The target is a bacterial glucose-6-phosphate isomerase: MITVTARKLNEMKKVLMDETVFGPSEIYFVVKNPPQNITILLPNLLGKEFNKTYGHYHKPHYPEKYTLLYGKGAVLMQRLKNENDYFGDISKIKFVKLKLNKEFLIPKGFGHSLVNLGDVPLITKDDWNDKNASHLYEPITTKRGMGYYVVKGENGETEFVENCNYNNLPKLIW

The starting binder is a nanobody: EVQLVESGGGLVQAGGSLRLSCVASGITVGTNIMAWYRQPPGNERDWVATIYIVIIVYADSVKGRFTVSRDNAKNTLYLQMNSLEPEDTATYYCWDVWNKIWGQGTLVTVSS

The two are predicted to dock like this:
Amino acid sequence: MITVTARKLNEMKKVLMDETVFGPSEIYFVVKNPPQNITILLPNLLGKEFNKTYGHYHKPHYPEKYTLLYGKGAVLMQRLKNENDYFGDISKIKFVKLKLNKEFLIPKGFGHSLVNLGDVPLITKDDWNDKNASHLYEPITTKRGMGYYVVKGENGETEFVENCNYNNLPKLIW
Amino acid sequence: EVQLVESGGGLVQAGGSLRLSCVASGITVGTNIMAWYRQPPGNERDWVATIYIVIIVYADSVKGRFTVSRDNAKNTLYLQMNSLEPEDTATYYCWDVWNKIWGQGTLVTVSS
Repeated sequence: MITVTARKLNEMKKVLMDETVFGPSEIYFVVKNPPQNITILLPNLLGKEFNKTYGHYHKPHYPEKYTLLYGKGAVLMQRLKNENDYFGDISKIKFVKLKLNKEFLIPKGFGHSLVNLGDVPLITKDDWNDKNASHLYEPITTKRGMGYYVVKGENGETEFVENCNYNNLPKLIW
Repeated sequence: EVQLVESGGGLVQAGGSLRLSCVASGITVGTNIMAWYRQPPGNERDWVATIYIVIIVYADSVKGRFTVSRDNAKNTLYLQMNSLEPEDTATYYCWDVWNKIWGQGTLVTVSS
């Protein structure tokens, strides 16, 4: 059965750099039809921050494949220092731009968030199936997002702002 | 072979309305990710709207004025354009996101 969900802006405020931003009431949509789920992530900014998915880990740790179908986007992903401590420090954090029609493997152990860098909807497919693992949002909620916020600079360039709710963040690899 | 054929373009006065059609063959419009784009003279193609299943999203520049719909029985995608402005002058294309297929386009000219 195909399921359609929408992420409300109010739900996202817990993981935004600026929780007071205004914007569309729904900022991204997921059409669940395993093994081919579709995400449509709107191109709006959230303050200075590029629009993004909420962010989550898999529990238990399990990999996932994303394919960029349309638009410009990236995956922000981070690996726990201790894979058994979902609320602990981060050992590695990477920002990886997606290539059109190319599969990108998110390795197991990486929490991740999808980021729209463009001015059109970012459309991806993924191979997620709830049979293998569940999405764990709480570690991301508790820290108010991923280790970095991805923001649009004054000249349109991509910039990164550290999330100070994380201790001992590694340098972003991008 | 997948084909997308747009029609319904023409000359219209500012404030007027036009309905574009995109007839598809070789694919099913209702199960594919479909989009409308437009290319103003001398410019690149700009995104207008995307439809997938029950989700329809619009560019800010057309929101509230343009409406996307489809007729699955006719395998046809529509773009209803209201309150047209000279800045809406462009060649309008439908786009099959999945198969990466463009239609041939239909020219819309909005006179002041």

The site is largely hydrophobic, with target Val4, Phe29, Val31, Ile38, Ile40, Leu69, Tyr70 and Ile123 on strands, and Leu42, Val120 and Pro121 among its loop residues. Numbering is sequential along each chain and follows no antibody scheme.

All structures and binding outcomes here are computed, and none is measured in an experiment. Each round makes replacements in the template, the best design so far, and is compared with it.

## Round 1

What follows from changing binder Thr50 to Asn, Tyr52 to Leu and Val54 to Ile? In CDR2, Thr50 grazes target Pro121 and Ile123, Tyr52 lies against Val31, Ile38 and Ile40, and Val54 meets Val4.

Predicted binding is reduced, and the variant cannot be placed reliably. Losing the broad tyrosine ring may matter, but the three effects cannot be separated.

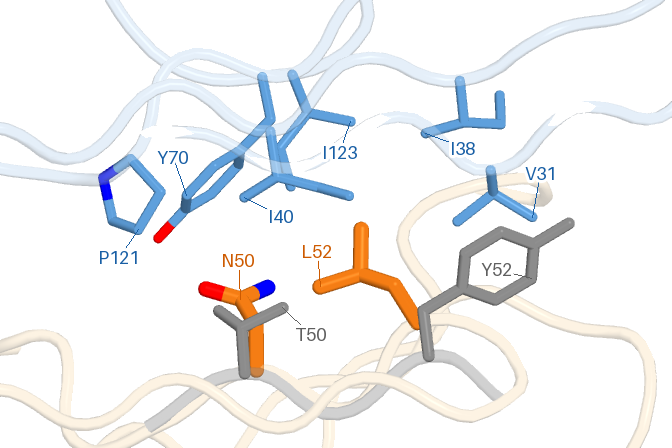
Tyr52 to Leu and Thr50 to Asn near target Val31, Ile38, Ile40 and Pro121, with old side chains gray, new ones orange and target residues blue. Here and below, any dashes link polar atoms that lie close in one sampled model; the description keeps to bonds found in a majority of the models.

## Round 2

How does the binder fare with Ile53 to Tyr, Ile55 to Tyr and Lys100 to Arg? Ile53 brushes target Ile2, Ile55 rests on Val4, Phe29 and Ile40, and Lys100 hydrogen-bonds to the Leu69 backbone.

Predicted affinity decreases, with no dependable binding geometry. The added rings might crowd CDR2, though the arginine could also contribute.

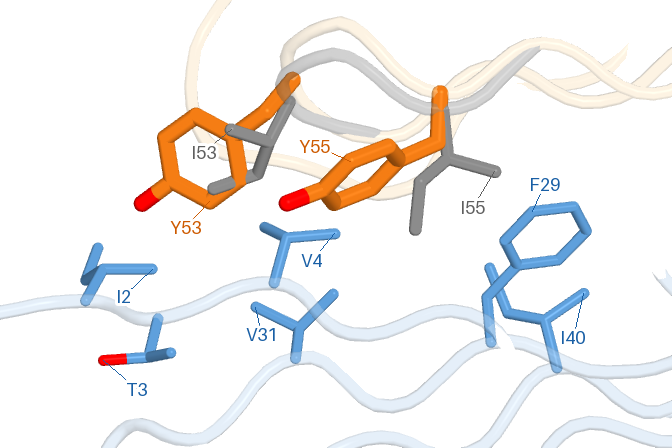
Ile55 to Tyr and Ile53 to Tyr, overlaid on the template's pose near target Ile2, Val4 and Phe29.

## Round 3

What about binder Val54 to Thr, Val57 to Ile and Trp98 to Leu? Val54 contacts target Val4, Val57 sits against Phe29 and Leu42, and Trp98 in CDR3 leans on Ile38.

Predicted binding is greatly improved, and this becomes the template. Ile57 keeps both partners and adds target Pro121, Leu98 settles on Leu69, and Thr54 only skims Val4. Binder Tyr37 and Ile55 lose their packing against target Tyr70 and Ile40, respectively. A closer aliphatic fit plausibly outweighs these losses, although no replacement can be credited alone.

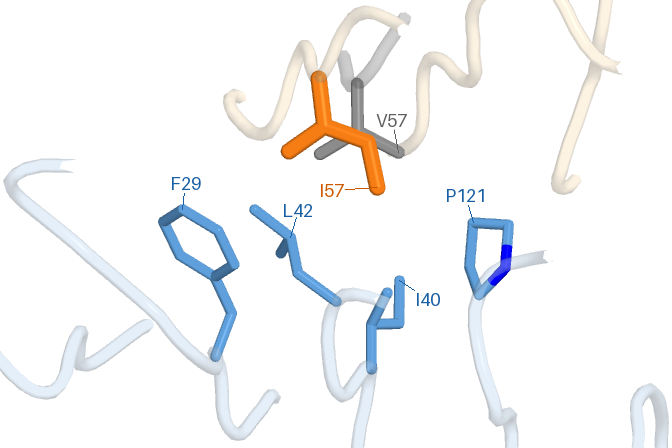
Val57 to Ile beside target Phe29, Ile40, Leu42 and Pro121.

## Round 4

Binder Leu98 rests on target Leu69, so what does Leu98 to Phe do?

Predicted affinity decreases sharply. The ring keeps Leu69 and reaches target Ile38, while binder Tyr37 gains packing with target Tyr70, and binder Val97 with Ile123. These added contacts do not explain the loss, but a branched side chain may fit here better than a flat ring.

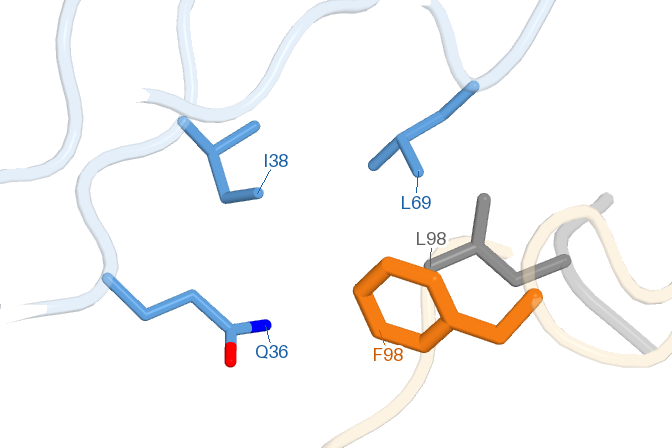
Leu98 to Phe near target Gln36, Ile38 and Leu69.

## Round 5

What is the effect of binder Ile33 to Asp, where CDR1 lies against target Ile123?

Predicted binding is much reduced, and the model finds no convincing complex. A likely cause is that the carboxylate must shed water to face a hydrocarbon surface that offers nothing in return.

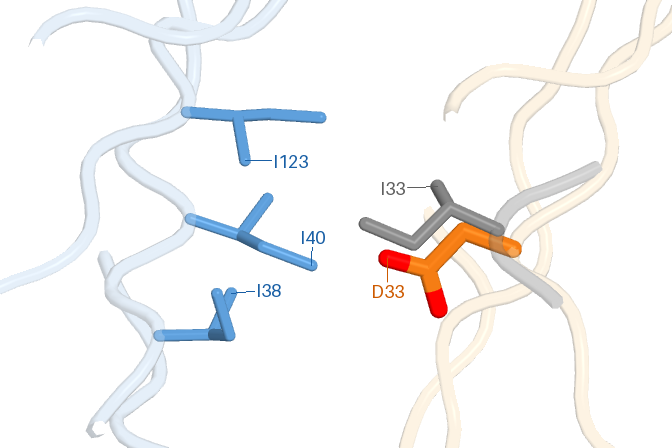
Ile33 to Asp, overlaid on the template's pose near target Ile38, Ile40 and Ile123.

## Round 6

What comes of binder Thr50 to Ser, Tyr52 to Trp and Lys100 to Tyr? Tyr52 covers target Val31, Ile38 and Ile40, while Thr50 lightly touches Pro121 and Lys100 now just brushes Leu69 and Leu100.

There is a large decrease in predicted affinity. The binder's placement is uncertain, so contacts cannot show which replacement is responsible.

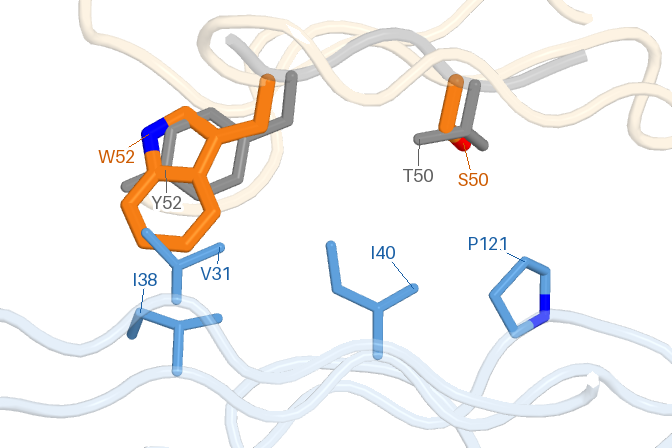
Tyr52 to Trp and Thr50 to Ser near target Val31, Ile38, Ile40 and Pro121.

## Round 7

How do binder Tyr52 to Trp, Ile55 to Val and Trp95 to Leu work together? Tyr52 spans target Val31, Ile38 and Ile40, Ile55 meets Val4 and Phe29, and Trp95 grazes Tyr70.

Predicted binding is strongly reduced. Trp52 keeps the tyrosine's partners, but Val55 loses target Val4, and Leu95 makes no lasting contact. Extra bulk at 52 or shorter reach at 55 could be the cost.

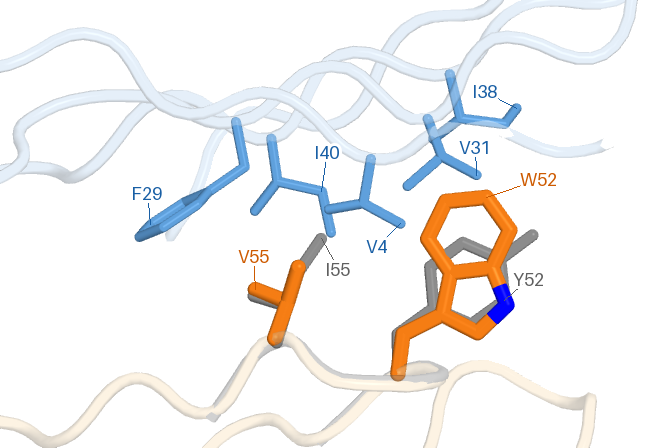
Tyr52 to Trp and Ile55 to Val near target Val4, Phe29, Val31, Ile38 and Ile40.

## Round 8

In the template, binder Ile53 sits against target Val31, so what happens with Ile53 to Glu?

Predicted affinity decreases steeply. Glu53 only skims target Ile2, Val4 and Val31, although binder Ile55 regains Ile40. A charged group probably suits this nonpolar patch poorly.

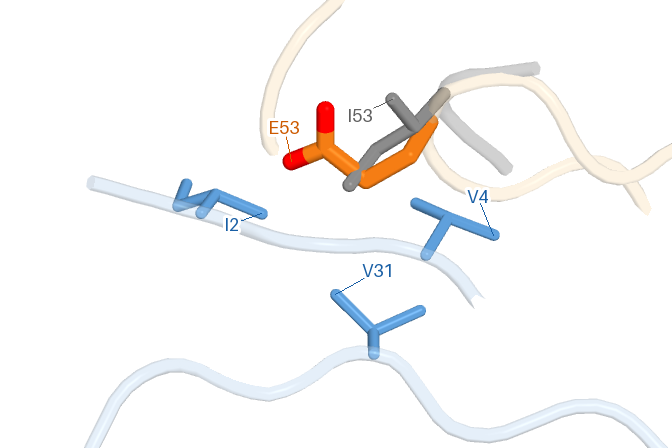
Ile53 to Glu beside target Ile2, Val4 and Val31.

## Round 9

What does binder Leu98 to Tyr bring to the contact with target Leu69?

It greatly reduces predicted binding. Tyr98 keeps Leu69 and hydrogen-bonds to target Gln36, while binder Tyr37 and Lys100 gain packing with target Tyr70 and Leu100, respectively. As with phenylalanine, more contacts accompany a poorer prediction, which suggests that leucine's shape matters more than the added hydrogen bond.

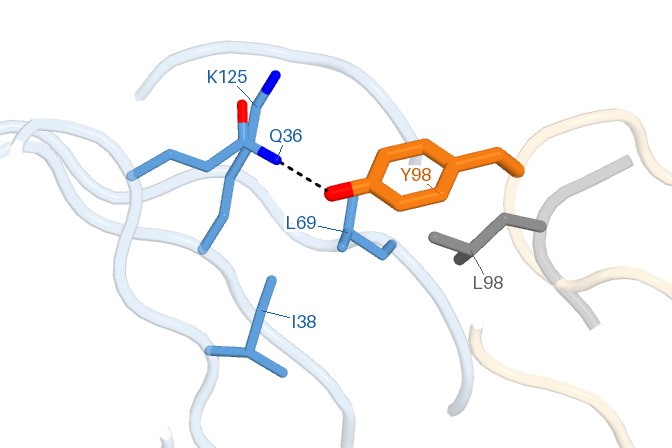
Leu98 to Tyr near target Gln36, Ile38, Leu69 and Lys125.

## Round 10

How does binder Tyr52 to Glu fare, at the ring that covers target Val31, Ile38 and Ile40?

Predicted affinity decreases by a wide margin, and no reliable arrangement emerges. Glutamate removes the aromatic surface and brings charge to a hydrophobic patch, and both probably hurt.

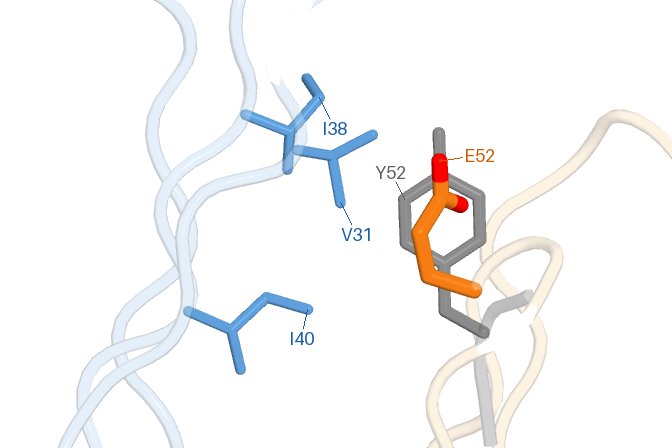
Tyr52 to Glu near target Val31, Ile38 and Ile40.

## Round 11

What about binder Ile53 to Phe, where the isoleucine leans on target Val31?

Predicted binding is reduced, though less than with glutamate. Phe53 retains Val31 and adds target Ile2. Staying nonpolar seems to limit the damage, but the ring may fit less comfortably than isoleucine.

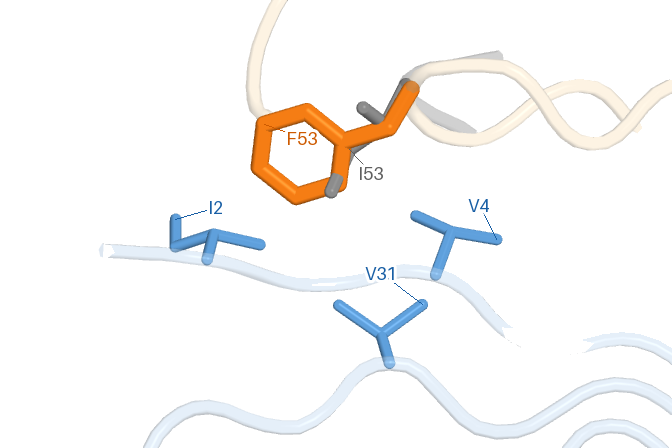
Ile53 to Phe beside target Ile2, Val4 and Val31.

## Round 12

Binder Trp95 makes only glancing contact with target Tyr70, so what does Trp95 to Leu do alone?

Predicted affinity increases, and Leu95 joins the template. It nestles against Tyr70, and binder Tyr37 gains target Val120. The smaller side chain may let the surfaces settle together. This also suggests that the loss in round 7 comes from the replacements that accompany Leu95 there.

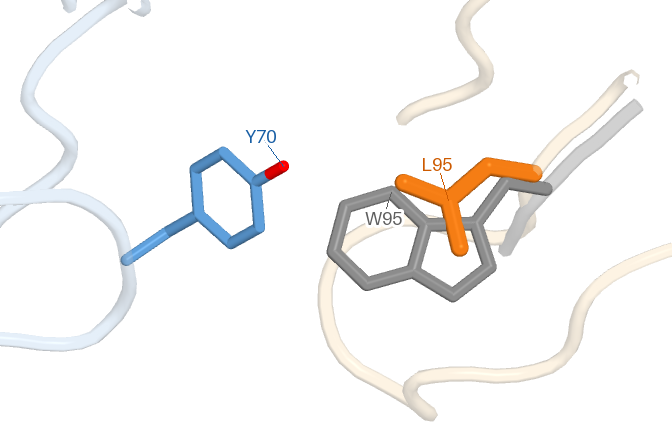
Trp95 to Leu beside target Tyr70.

## Round 13

What results from binder Ile57 to Val, Val97 to Thr and Leu98 to Thr? Ile57 contacts target Phe29, Leu42 and Pro121, Val97 meets Tyr70, and Leu98 meets Leu69.

Together they reduce predicted binding. Val57 loses Pro121, Thr97 keeps Tyr70, and Thr98 has no stable partner. Binder Tyr37 gains packing with target Tyr70, and binder Lys100 gains target Leu100 and a hydrogen bond to the Leu69 backbone. The hydrophobic contact lost at 57 and 98 may outweigh those gains.

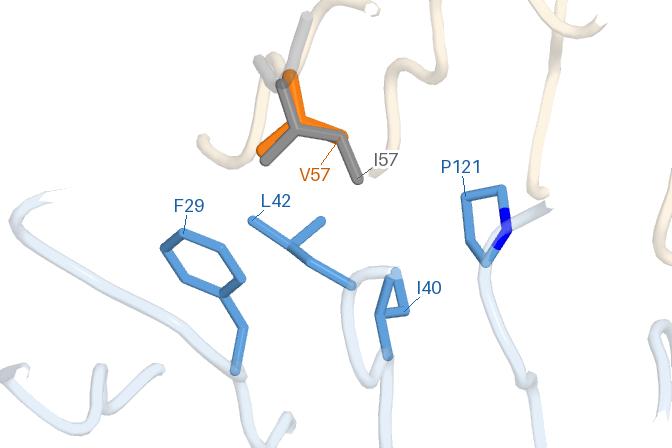
Ile57 to Val beside target Phe29, Ile40, Leu42 and Pro121.

## Round 14

What happens with binder Ile55 to Phe, where the isoleucine rests on target Val4 and Phe29?

Predicted binding is heavily reduced, leaving no trustworthy model of the complex. Both residues are hydrophobic, so size or shape is the likelier problem.

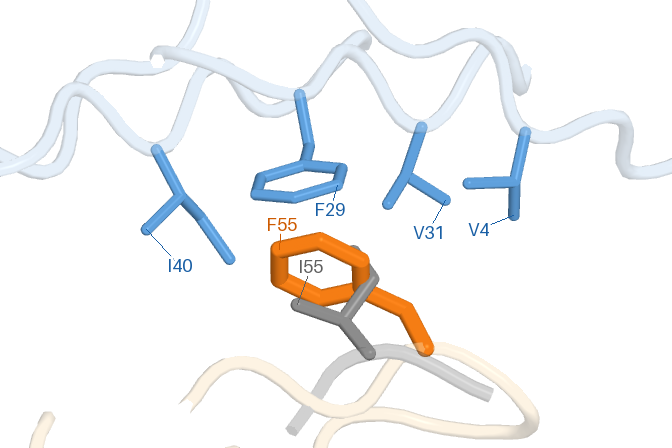
Ile55 to Phe near target Val4, Phe29, Val31 and Ile40.

## Round 15

Binder Ile56 has no consistent contact with the target, so what does Ile56 to Lys do?

Predicted affinity increases, and the replacement is kept. Lys56 has no steady partner either, so contacts do not explain the gain. Lysine may simply suit a position facing water.

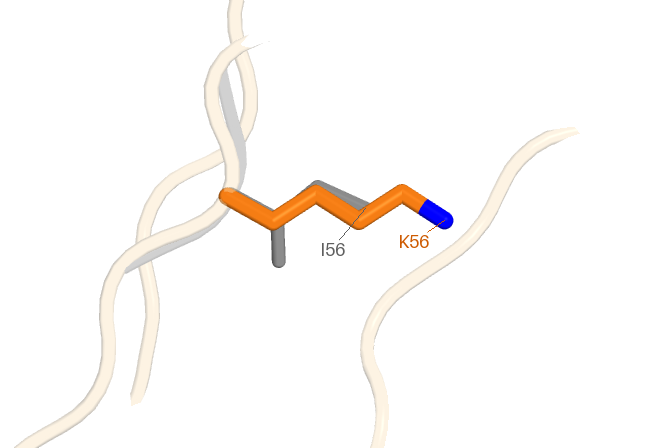
Ile56 to Lys, with no target residue close enough to draw.

## The resulting design

The best design overall is: EVQLVESGGGLVQAGGSLRLSCVASGITVGTNIMAWYRQPPGNERDWVATIYITIKIYADSVKGRFTVSRDNAKNTLYLQMNSLEPEDTATYYCLDVLNKIWGQGTLVTVSS

It carries Val54 to Thr, Ile56 to Lys, Val57 to Ile, Trp95 to Leu and Trp98 to Leu. Its predicted binding is greatly improved over the start, and its interface is modelled with confidence.

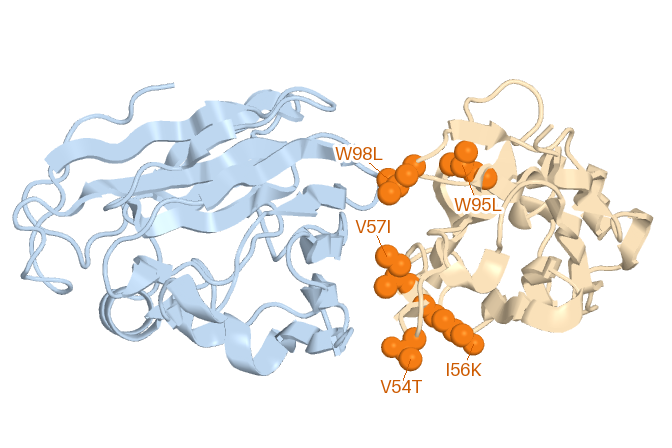
The whole final complex, with the target pale blue, the binder pale orange and side chains that differ from the start as orange spheres.

## What the target wants

The predictions favor a closely fitted hydrophobic face. In the binder's CDR2, that means the Tyr52 ring over target Val31, Ile38 and Ile40, with branched aliphatic residues nearby: Ile53 on target Val4 and Val31, Ile55 on Val4 and Phe29, and Ile57 on Phe29, Leu42 and Pro121.

Elsewhere they favor nonpolar binder Ile33 on target Ile123, Leu98 on Leu69, and leucine over tryptophan at 95. Binder Val97 lies against target Tyr70, and lysine is preferred to isoleucine at the noncontacting position 56. The framework contributes too, though neither of its contact residues is varied: binder Tyr37 hydrogen-bonds to target Tyr70 and touches Val120, while binder Trp47 covers Pro43 and Pro121.

The predictions disfavor acidic residues at binder positions 33, 52 and 53, and aromatic rings at 53, 55 and 98, even where a ring adds contacts.